Supplementary Note: Stepwise redesign of a three-helix minibinder against the sporulation protein YqfC

The target is the sporulation protein YqfC from Anaerofustis, or possibly one domain of it. The starting design is a 92-residue minibinder that presents its first two helices, and the loop joining them, to the target. Every structure and every verdict on binding below is computed; none has been measured.

Target sequence: MKNFINDTKEKLTKSLQLPEEILLEKLNIEIMGNEKMNIINHKGIIFYSPENIRINTSSGLLSINGKDLLLSTLISEELIIEGQITSIEYII

Starting design: SEEEEEKFISLLNTIEKLFKLIEKVKENNFSAYSVRDLYTIFHNFREQAQDIKDESGGEYEDLAIEVEEKLDEVLELIEELEEELEEMEESQ

The predicted pose of the binder on its target:
């Protein structure tokens, strides 16, 4: 009984992690209120100022506007923006 | 003018936050993407500094020098991160 439960849990975890490898190439944007934004798998920062941050993504050029914007994290394809976010736009 | 002075001061404040970002990157698992993004931000700030200097017609030279000195320090830190990354890849 315990061996089957452990095997099933391990297979489910591996299945989830295999999709995570694929998801690491997909853009993921998480917005927490109007004060924090987490962007995963961006294709590079183009421009940064406290009023505007522009980012290449697989879905297009992303422009974040606000006040007192700062980059609080920039590691392993993860980007965290903090500040007062006023608008978020894709530039076509 | 007073507007250009405010732009230099704002840029200096943003550069100080960049020192903190680089410190956080160094303390965590960073990648070649982290270093690339830091170089892009550095070049953006250098261009902004030059634009403000051109607009001011040489006014606020002390602030312009301080910005340039801080950017030189940022560049040195980014180069240190790049060297650290190369050492990690060589010791696989």
């Amino acid at each position: 009984m315990k061996n089957f439960i452990n095997d099933t849990k391990e297979k489910l975890t591996k299945s989830l992690q295999l999709p995570e490898e694929i998801l690491l190439e997909k853009l993921n944007i998480e917005i927490m209120g109007n004060e924090k934004m987490n962007i995963i798998n961006h294709k590079g920062i183009i421009f940064y100022s406290p009023e505007n941050i522009r980012i290449n993504t697989s879905s297009g050029l992303l422009s974040i506007n606000g006040k007192d914007l700062l980059l609080s994290t920039l590691i392993s394809e993860e980007l965290i923006i903090e500040g007062q976010i006023t608008s978020i736009e894709y530039i076509i | 003018s007073e507007e250009e002075e405010e732009k230099f001061i704002s840029l200096l404040n943003t550069i100080e936050k960049l020192f903190k970002l680089i410190e956080k990157v160094k303390e965590n698992n960073f990648s070649a993407y982290s270093v690339r993004d830091l170089y892009t931000i550095f070049h953006n700030f250098r261009e902004q500094a030059q634009d403000i200097k051109d607009e001011s017609g040489g006014e606020y030279e002390d602030l312009a020098i301080e910005v340039e000195e801080k950017l030189d320090e940022v560049l040195e830190l980014i180069e240190e991160l790049e060297e650290e990354l190369e050492e990690m890849e060589e010791s696989q």

In the starting model, the binder covers two stretches of target strand, Ile46 to Ser49 and Leu70 to Ile75, with their neighbouring loops. From helix 1 of the binder, Thr14 lies against target Tyr48 and Pro50, Lys17 against Leu70, Leu21 against Leu71 to Leu74, and Val25 against Leu74, while the Lys24 side chain hydrogen-bonds to Thr73 and to the backbone of Ser72. In the binder's loop, Tyr33 sits against target Glu77 and the Ser34 side chain hydrogen-bonds to the backbone of Leu74. From helix 2, Asp37, Leu38, Thr40, Ile41, Asn44, Phe45 and Gln48 cover target residues from Ile45 to Tyr48, together with Leu71 and Leu74. Helix 3 makes no direct contact. Each round below mutates the best design so far.

Round 1 tests Y33L, in the binder's loop. The variant outperforms the starting design in silico and becomes the best design so far. Tyr33 lies against target Glu77; Leu33 turns instead to His42, and the side chain of binder Arg36 gains a hydrogen bond to the backbone of Lys43. A plausible reason is size, leucine being less bulky than tyrosine at this point in the loop.

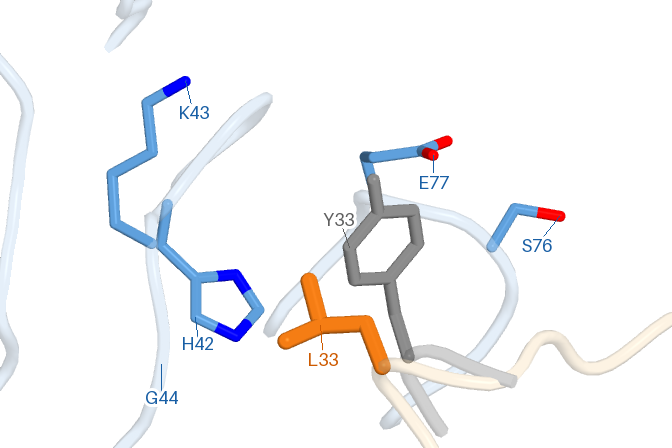
Y33L in close-up, with the old side chain in gray, the new one in orange and target residues His42, Lys43, Gly44, Ser76 and Glu77 in blue. Throughout, dashed lines are the polar contacts of just the one model drawn; the discussion ignores those that don't recur across predictions.

Round 2 tests A32D, next to the residue just changed. It is predicted to be harmless but no improvement, so Ala32 stays. Neither the alanine nor the aspartate has a steady contact with the target. Around them, Leu33 picks up a contact with target Glu77 while Arg36 loses its hydrogen bond to the backbone of Lys43. With no direct role for residue 32 in this model, an even result is unsurprising.

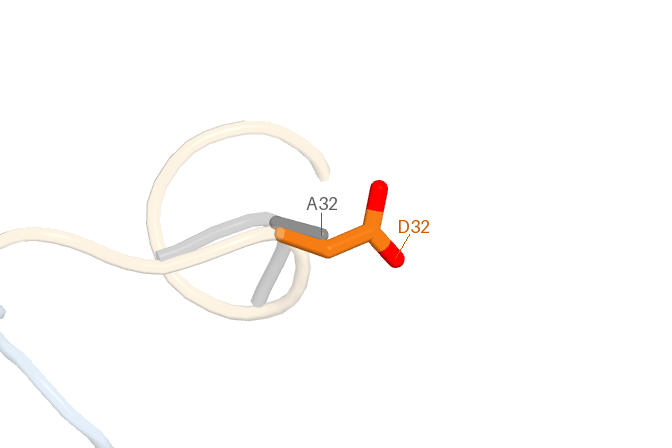
A32D in close-up, with no target residue close enough to be drawn.

Round 3 combines L38Y + N44S + S91Q, two mutations in helix 2 and one near the end of helix 3. The combination is much less likely to bind, by the model, and is dropped. Beforehand, Leu38 rests against target Leu74, Asn44 covers Phe47 and hydrogen-bonds through its side chain to the backbone of Tyr48, and Ser91 is away from the target. Afterwards the binder can no longer be placed with confidence, so there are no new contacts to interpret, and the round cannot say which mutation is responsible.

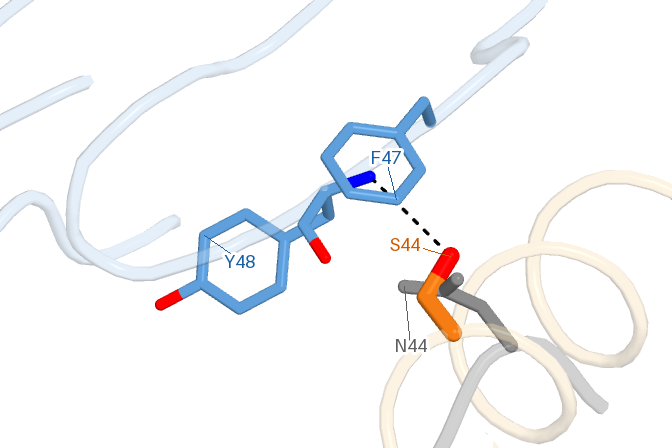
N44S in close-up, with target residues Phe47 and Tyr48.

Round 4 combines L18F + V25L + A32D. The trio underperforms the best design so far in silico and is not kept. Residue 18 has no steady contact before or after. Asp32 does gain contact with target Ile75 and a backbone-to-backbone hydrogen bond with Ser76, but Leu25 merely grazes Leu74, which Val25 had covered. Leu21 also loses Thr73 and Leu74, and Lys24 loses its hydrogen bond to the backbone of Ser72. The losses along helix 1 may outweigh the gain in the loop, though the three mutations cannot be separated.

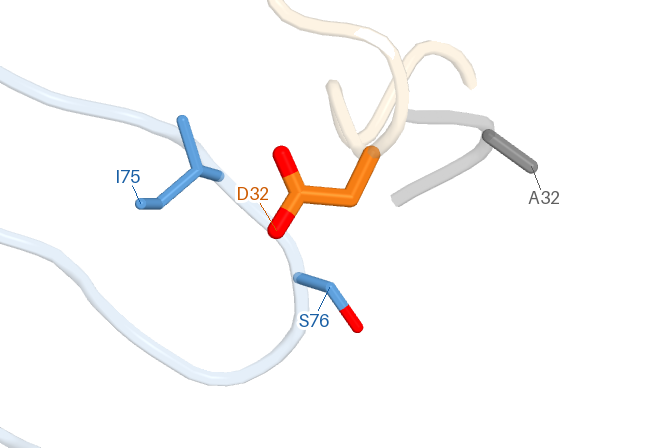
A32D in close-up, the old binder laid onto the new pose, with target residues Ile75 and Ser76.

Round 5 tests I41L, in the middle of helix 2. It is predicted to be harmful, and Ile41 is retained. The isoleucine lies against target Ile45 and Tyr48; the leucine keeps Tyr48, reaches Leu71 and gives up Ile45. Elsewhere, binder Thr14 loses Pro50. Both side chains are hydrophobic and of equal size, so the difference probably comes from shape.

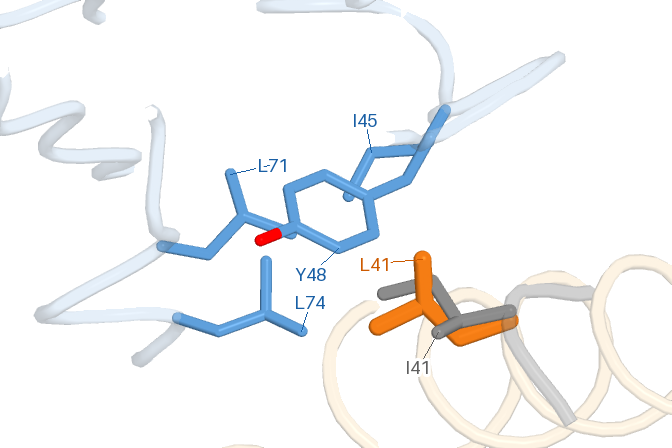
I41L in close-up, with target residues Ile45, Tyr48, Leu71 and Leu74.

Round 6 combines K17S + L33T + Q48S. Together they make the design less likely to bind, by the model, and none is carried forward. Lys17 covers target Leu70, but Ser17 hardly reaches it. Leu33 sits against His42, which Thr33 only brushes. Gln48 has light contacts with Phe47, Tyr48 and Ser49, and Ser48 has none that last. The hydrogen bond from binder Asp37 to His42 also disappears. All three replacements are smaller, which may explain the thinner interface, but their separate costs are unknown.

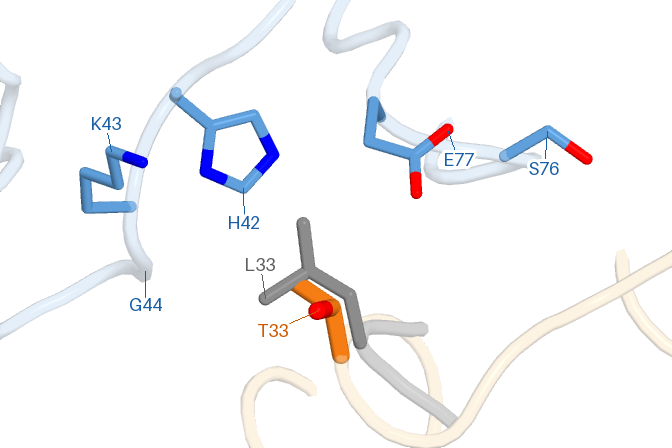
L33T in close-up, with target residues His42, Lys43, Gly44, Ser76 and Glu77.

Round 7 tests S31L, in the loop. The mutation is predicted to be strongly harmful, and Ser31 stays. The serine makes only a slight contact with target Ser76. With leucine, the model no longer settles on a trustworthy position for the binder, so no replacement contacts can be described. Leucine is larger and less polar than serine, and either property could be unwelcome here; the model does not show which.

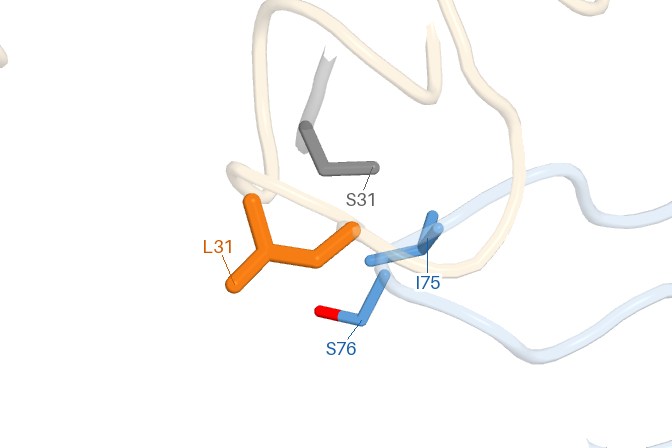
S31L in close-up, the variant laid onto the earlier design's pose, with target residues Ile75 and Ser76.

Round 8 combines V25L + F30W + I41Q. The result underperforms by a wide margin in silico, and all three are discarded. In the best design so far, Val25 lies against target Leu74, Phe30 lightly meets Ile75 and Ser76, and Ile41 covers Ile45 and Tyr48. The variant has no reliable placement. I41Q puts a polar side chain where a hydrophobic one had been in contact, a possible contributor, but the round cannot isolate it.

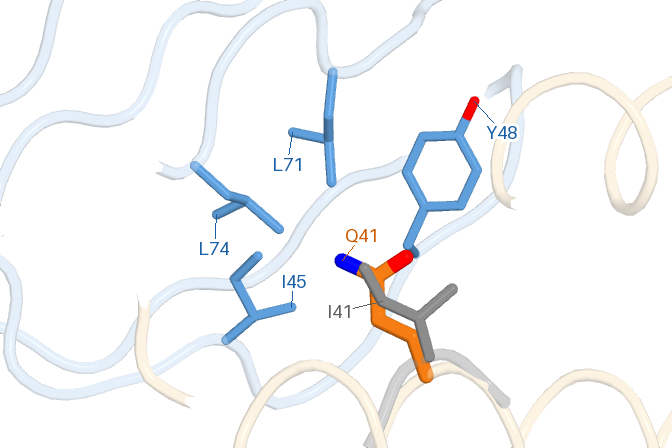
I41Q in close-up, the variant laid onto the earlier design's pose, with target residues Ile45, Tyr48, Leu71 and Leu74.

Round 9 combines S34N + L38Y + F45I. This trio outperforms the best design so far in silico, and all three mutations are carried forward. Ser34 gives up its side-chain hydrogen bond to the backbone of target Leu74, and Asn34 only grazes Ser76. Tyr38 still covers Leu74, as Leu38 did, and adds a side-chain hydrogen bond to that residue's backbone. Ile45 keeps the contact with Tyr48 that Phe45 had. Val25, Asn29 and Ala32 now meet Ile75, while Leu21 and Val25 lose Leu74 and Lys24 loses its hydrogen bond to Thr73. Tyrosine's ability both to pack and to hydrogen-bond may help, but the credit belongs to the set.

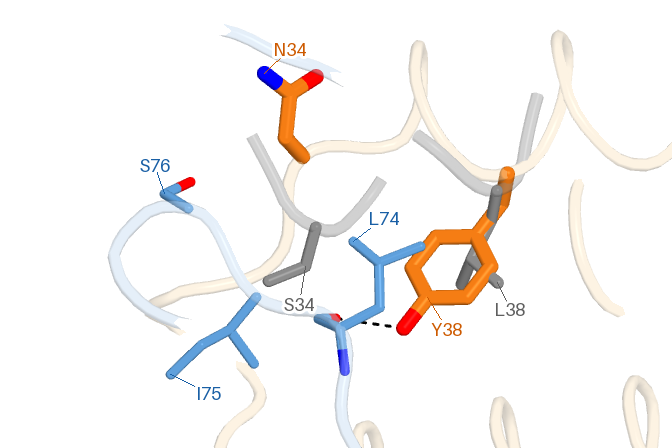
S34N and L38Y in close-up, with target residues Leu74, Ile75 and Ser76.

Round 10 combines N29K + L33I + Y60G. The model sees no real difference, and the best design so far is unchanged. Asn29 touches target Ile75, whereas Lys29 has no steady contact. Residue 33, which by now only skims Ser76, does the same as isoleucine. Residue 60 is away from the target in both versions. Binder Gln48 gains a contact with Ser49, which may offset the loss at residue 29.

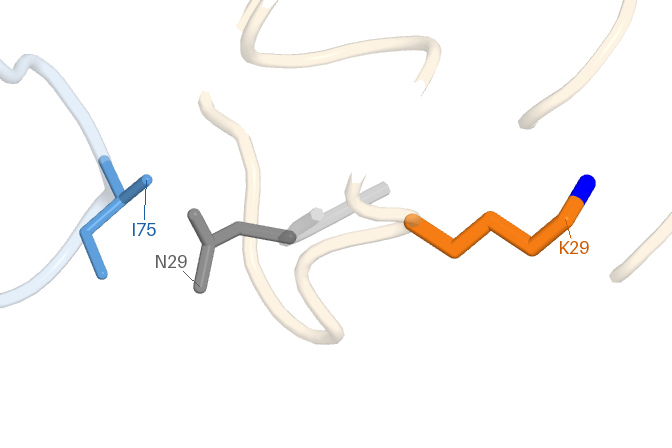
N29K in close-up, with target residue Ile75.

Round 11 combines L12I + T40S + I41V. The variant is far less likely to bind, by the model, and is set aside. Leu12 has no steady contact to lose, but Thr40 lies against target Ile45 and Ile46, and Ile41 against Ile45 and Tyr48. The mutated binder has no dependable position on the target. T40S and I41V each trim one carbon from a side chain in contact with the target, which could weaken the packing; the round does not show which mutation matters.

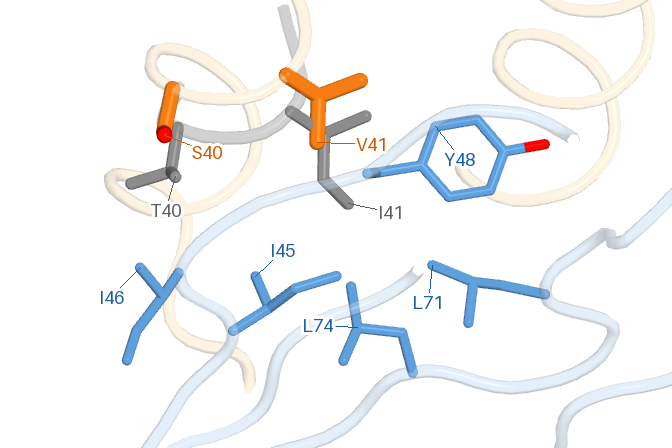
I41V and T40S in close-up, the variant laid onto the earlier design's pose, with target residues Ile45, Ile46, Tyr48, Leu71 and Leu74.

Round 12 tests L33Y, which restores the starting residue in the loop. It is predicted to be severely harmful, so Leu33 remains. Both side chains make just a slight contact with target Ser76. The changes lie around them: Val25, Asn29 and Ala32 all lose Ile75, while Phe30 gains it and Gln48 gains Ser49. As in round 1, the model prefers leucine to tyrosine, and tyrosine's greater bulk is again a reasonable suspect.

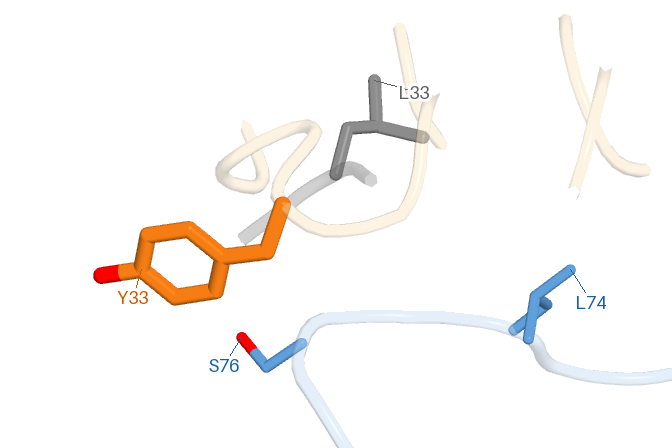
L33Y in close-up, with target residues Leu74 and Ser76.

Round 13 tests N34A, also in the loop. The variant underperforms in silico, and Asn34 is kept. The asparagine's light contact with target Ser76 vanishes with alanine. Asn29 and Ala32 lose Ile75, and Lys24 loses its hydrogen bond to the backbone of Ser72. In return, Asp37 hydrogen-bonds to His42 and Ile41 reaches Leu71. Alanine is smaller and its side chain cannot hydrogen-bond, which may leave this end of the interface less well held.

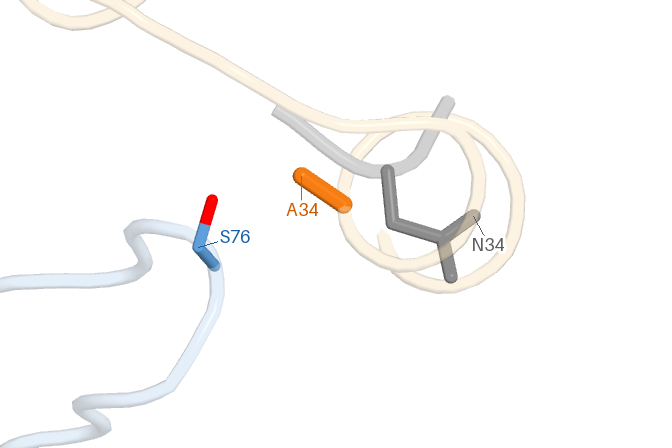
N34A in close-up, with target residue Ser76.

Round 14 tests T14R, on helix 1. It is predicted to be very harmful, and Thr14 stays. The threonine lies against target Tyr48. The arginine forms a side-chain hydrogen bond to the backbone of Tyr48 and rests against Pro50, so on contacts alone it looks no poorer. These contacts do not explain the large drop; arginine's size and positive charge are possible causes.

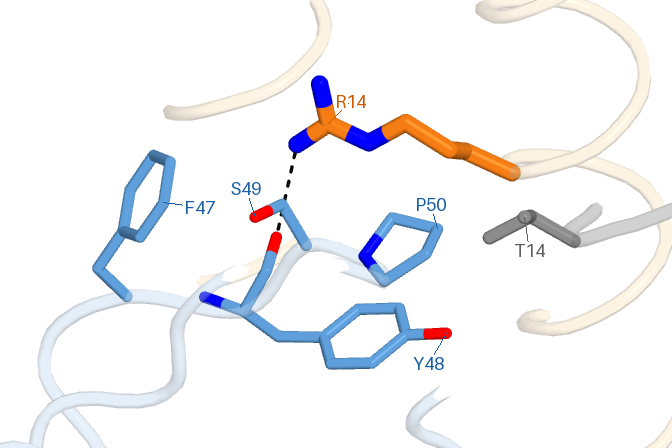
T14R in close-up, with target residues Phe47, Tyr48, Ser49 and Pro50.

Round 15 tests D37S, at the start of helix 2. This makes the design much less likely to bind, by the model, and Asp37 is retained. Both side chains hydrogen-bond to the backbone of target Ile45, but serine loses the aspartate's contacts with Ile45 and Leu74. Asn34 gains Ile75 and a side-chain hydrogen bond to the backbone of Ser76, while Asn29 and Ala32 lose Ile75 and Lys24 loses the backbone of Ser72. Serine's smaller size probably accounts for the lost packing at residue 37.

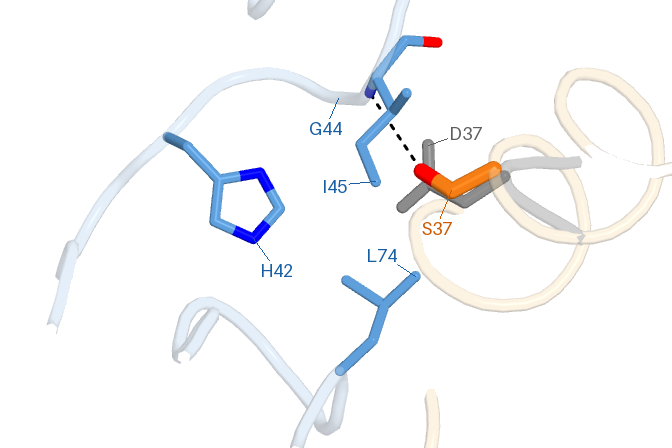
D37S in close-up, with target residues His42, Gly44, Ile45 and Leu74.

Round 16 tests N44S, on helix 2, this time alone. The mutation is predicted to be helpful, and the variant becomes the best design so far. Asn44 covers target Phe47 and hydrogen-bonds through its side chain to the backbone of Tyr48. Ser44 keeps both interactions and also rests against Tyr48. Nearby, Lys24 regains its hydrogen bond to Thr73 and Gln48 meets Ser49. Serine is smaller yet still able to hydrogen-bond, which may suit this spot. The same mutation was part of the failed trio in round 3, so that failure need not be blamed on it.

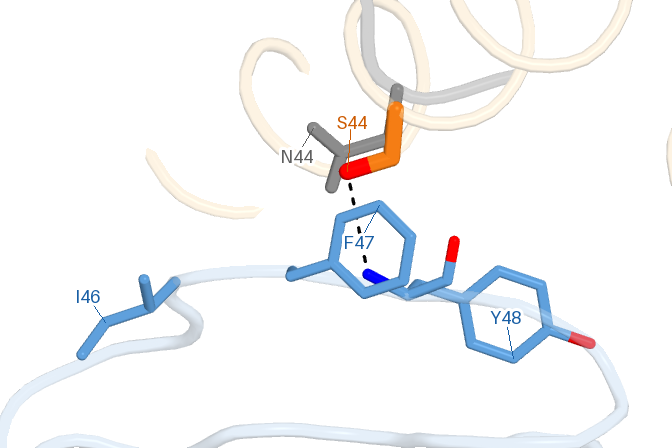
N44S in close-up, with target residues Ile46, Phe47 and Tyr48.

The overall best is the design from round 16, which carries Y33L + S34N + L38Y + N44S + F45I and is predicted to be a far better binder than the starting design.

Final design: SEEEEEKFISLLNTIEKLFKLIEKVKENNFSALNVRDYYTIFHSIREQAQDIKDESGGEYEDLAIEVEEKLDEVLELIEELEEELEEMEESQ

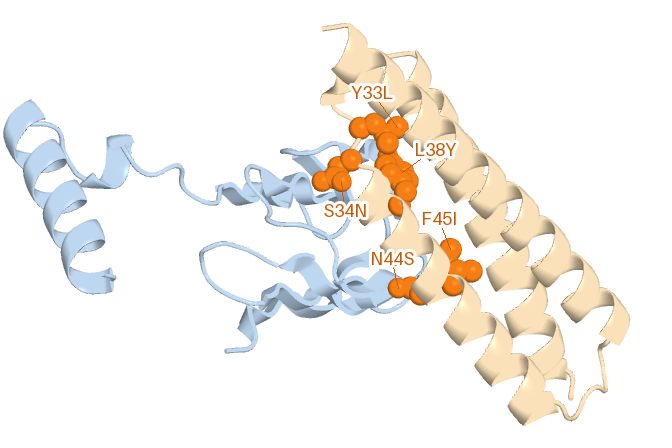
The whole final complex, with the target in pale blue, the binder in pale orange and the side chains that differ from the start as orange spheres.

What this target wants from a binder, as far as the predictions go, is a hydrophobic surface combined with side chains that hydrogen-bond to its backbone. On helix 2, they favor isoleucine at residue 41, against Ile45, Tyr48 and Leu71: leucine alone is worse, and valine and glutamine appear only in failed combinations. Aspartate at 37 is clearly preferred to serine, and serine at 44 to asparagine. Tyrosine at 38 and isoleucine at 45 arrive in a successful set, so their individual value is unproven.

On helix 1, Leu21 and Val25 supply hydrophobic contact, while Lys17 covers Leu70 and Lys24 hydrogen-bonds to Ser72 and Thr73. At residue 14 the predictions favor a small threonine over arginine, even though arginine makes contacts of its own.

In the loop, they favor leucine over tyrosine at 33, asparagine over alanine at 34, and serine over leucine at 31. Residue 32 tolerates aspartate when changed alone, and lysine at 29 is tolerated in one combination. The things to avoid are bulk in the loop at 31 and 33, a large charged side chain at 14, and trimming the contacts made by residue 37. A new contact is not enough by itself: several variants gain one and are still predicted to bind less well.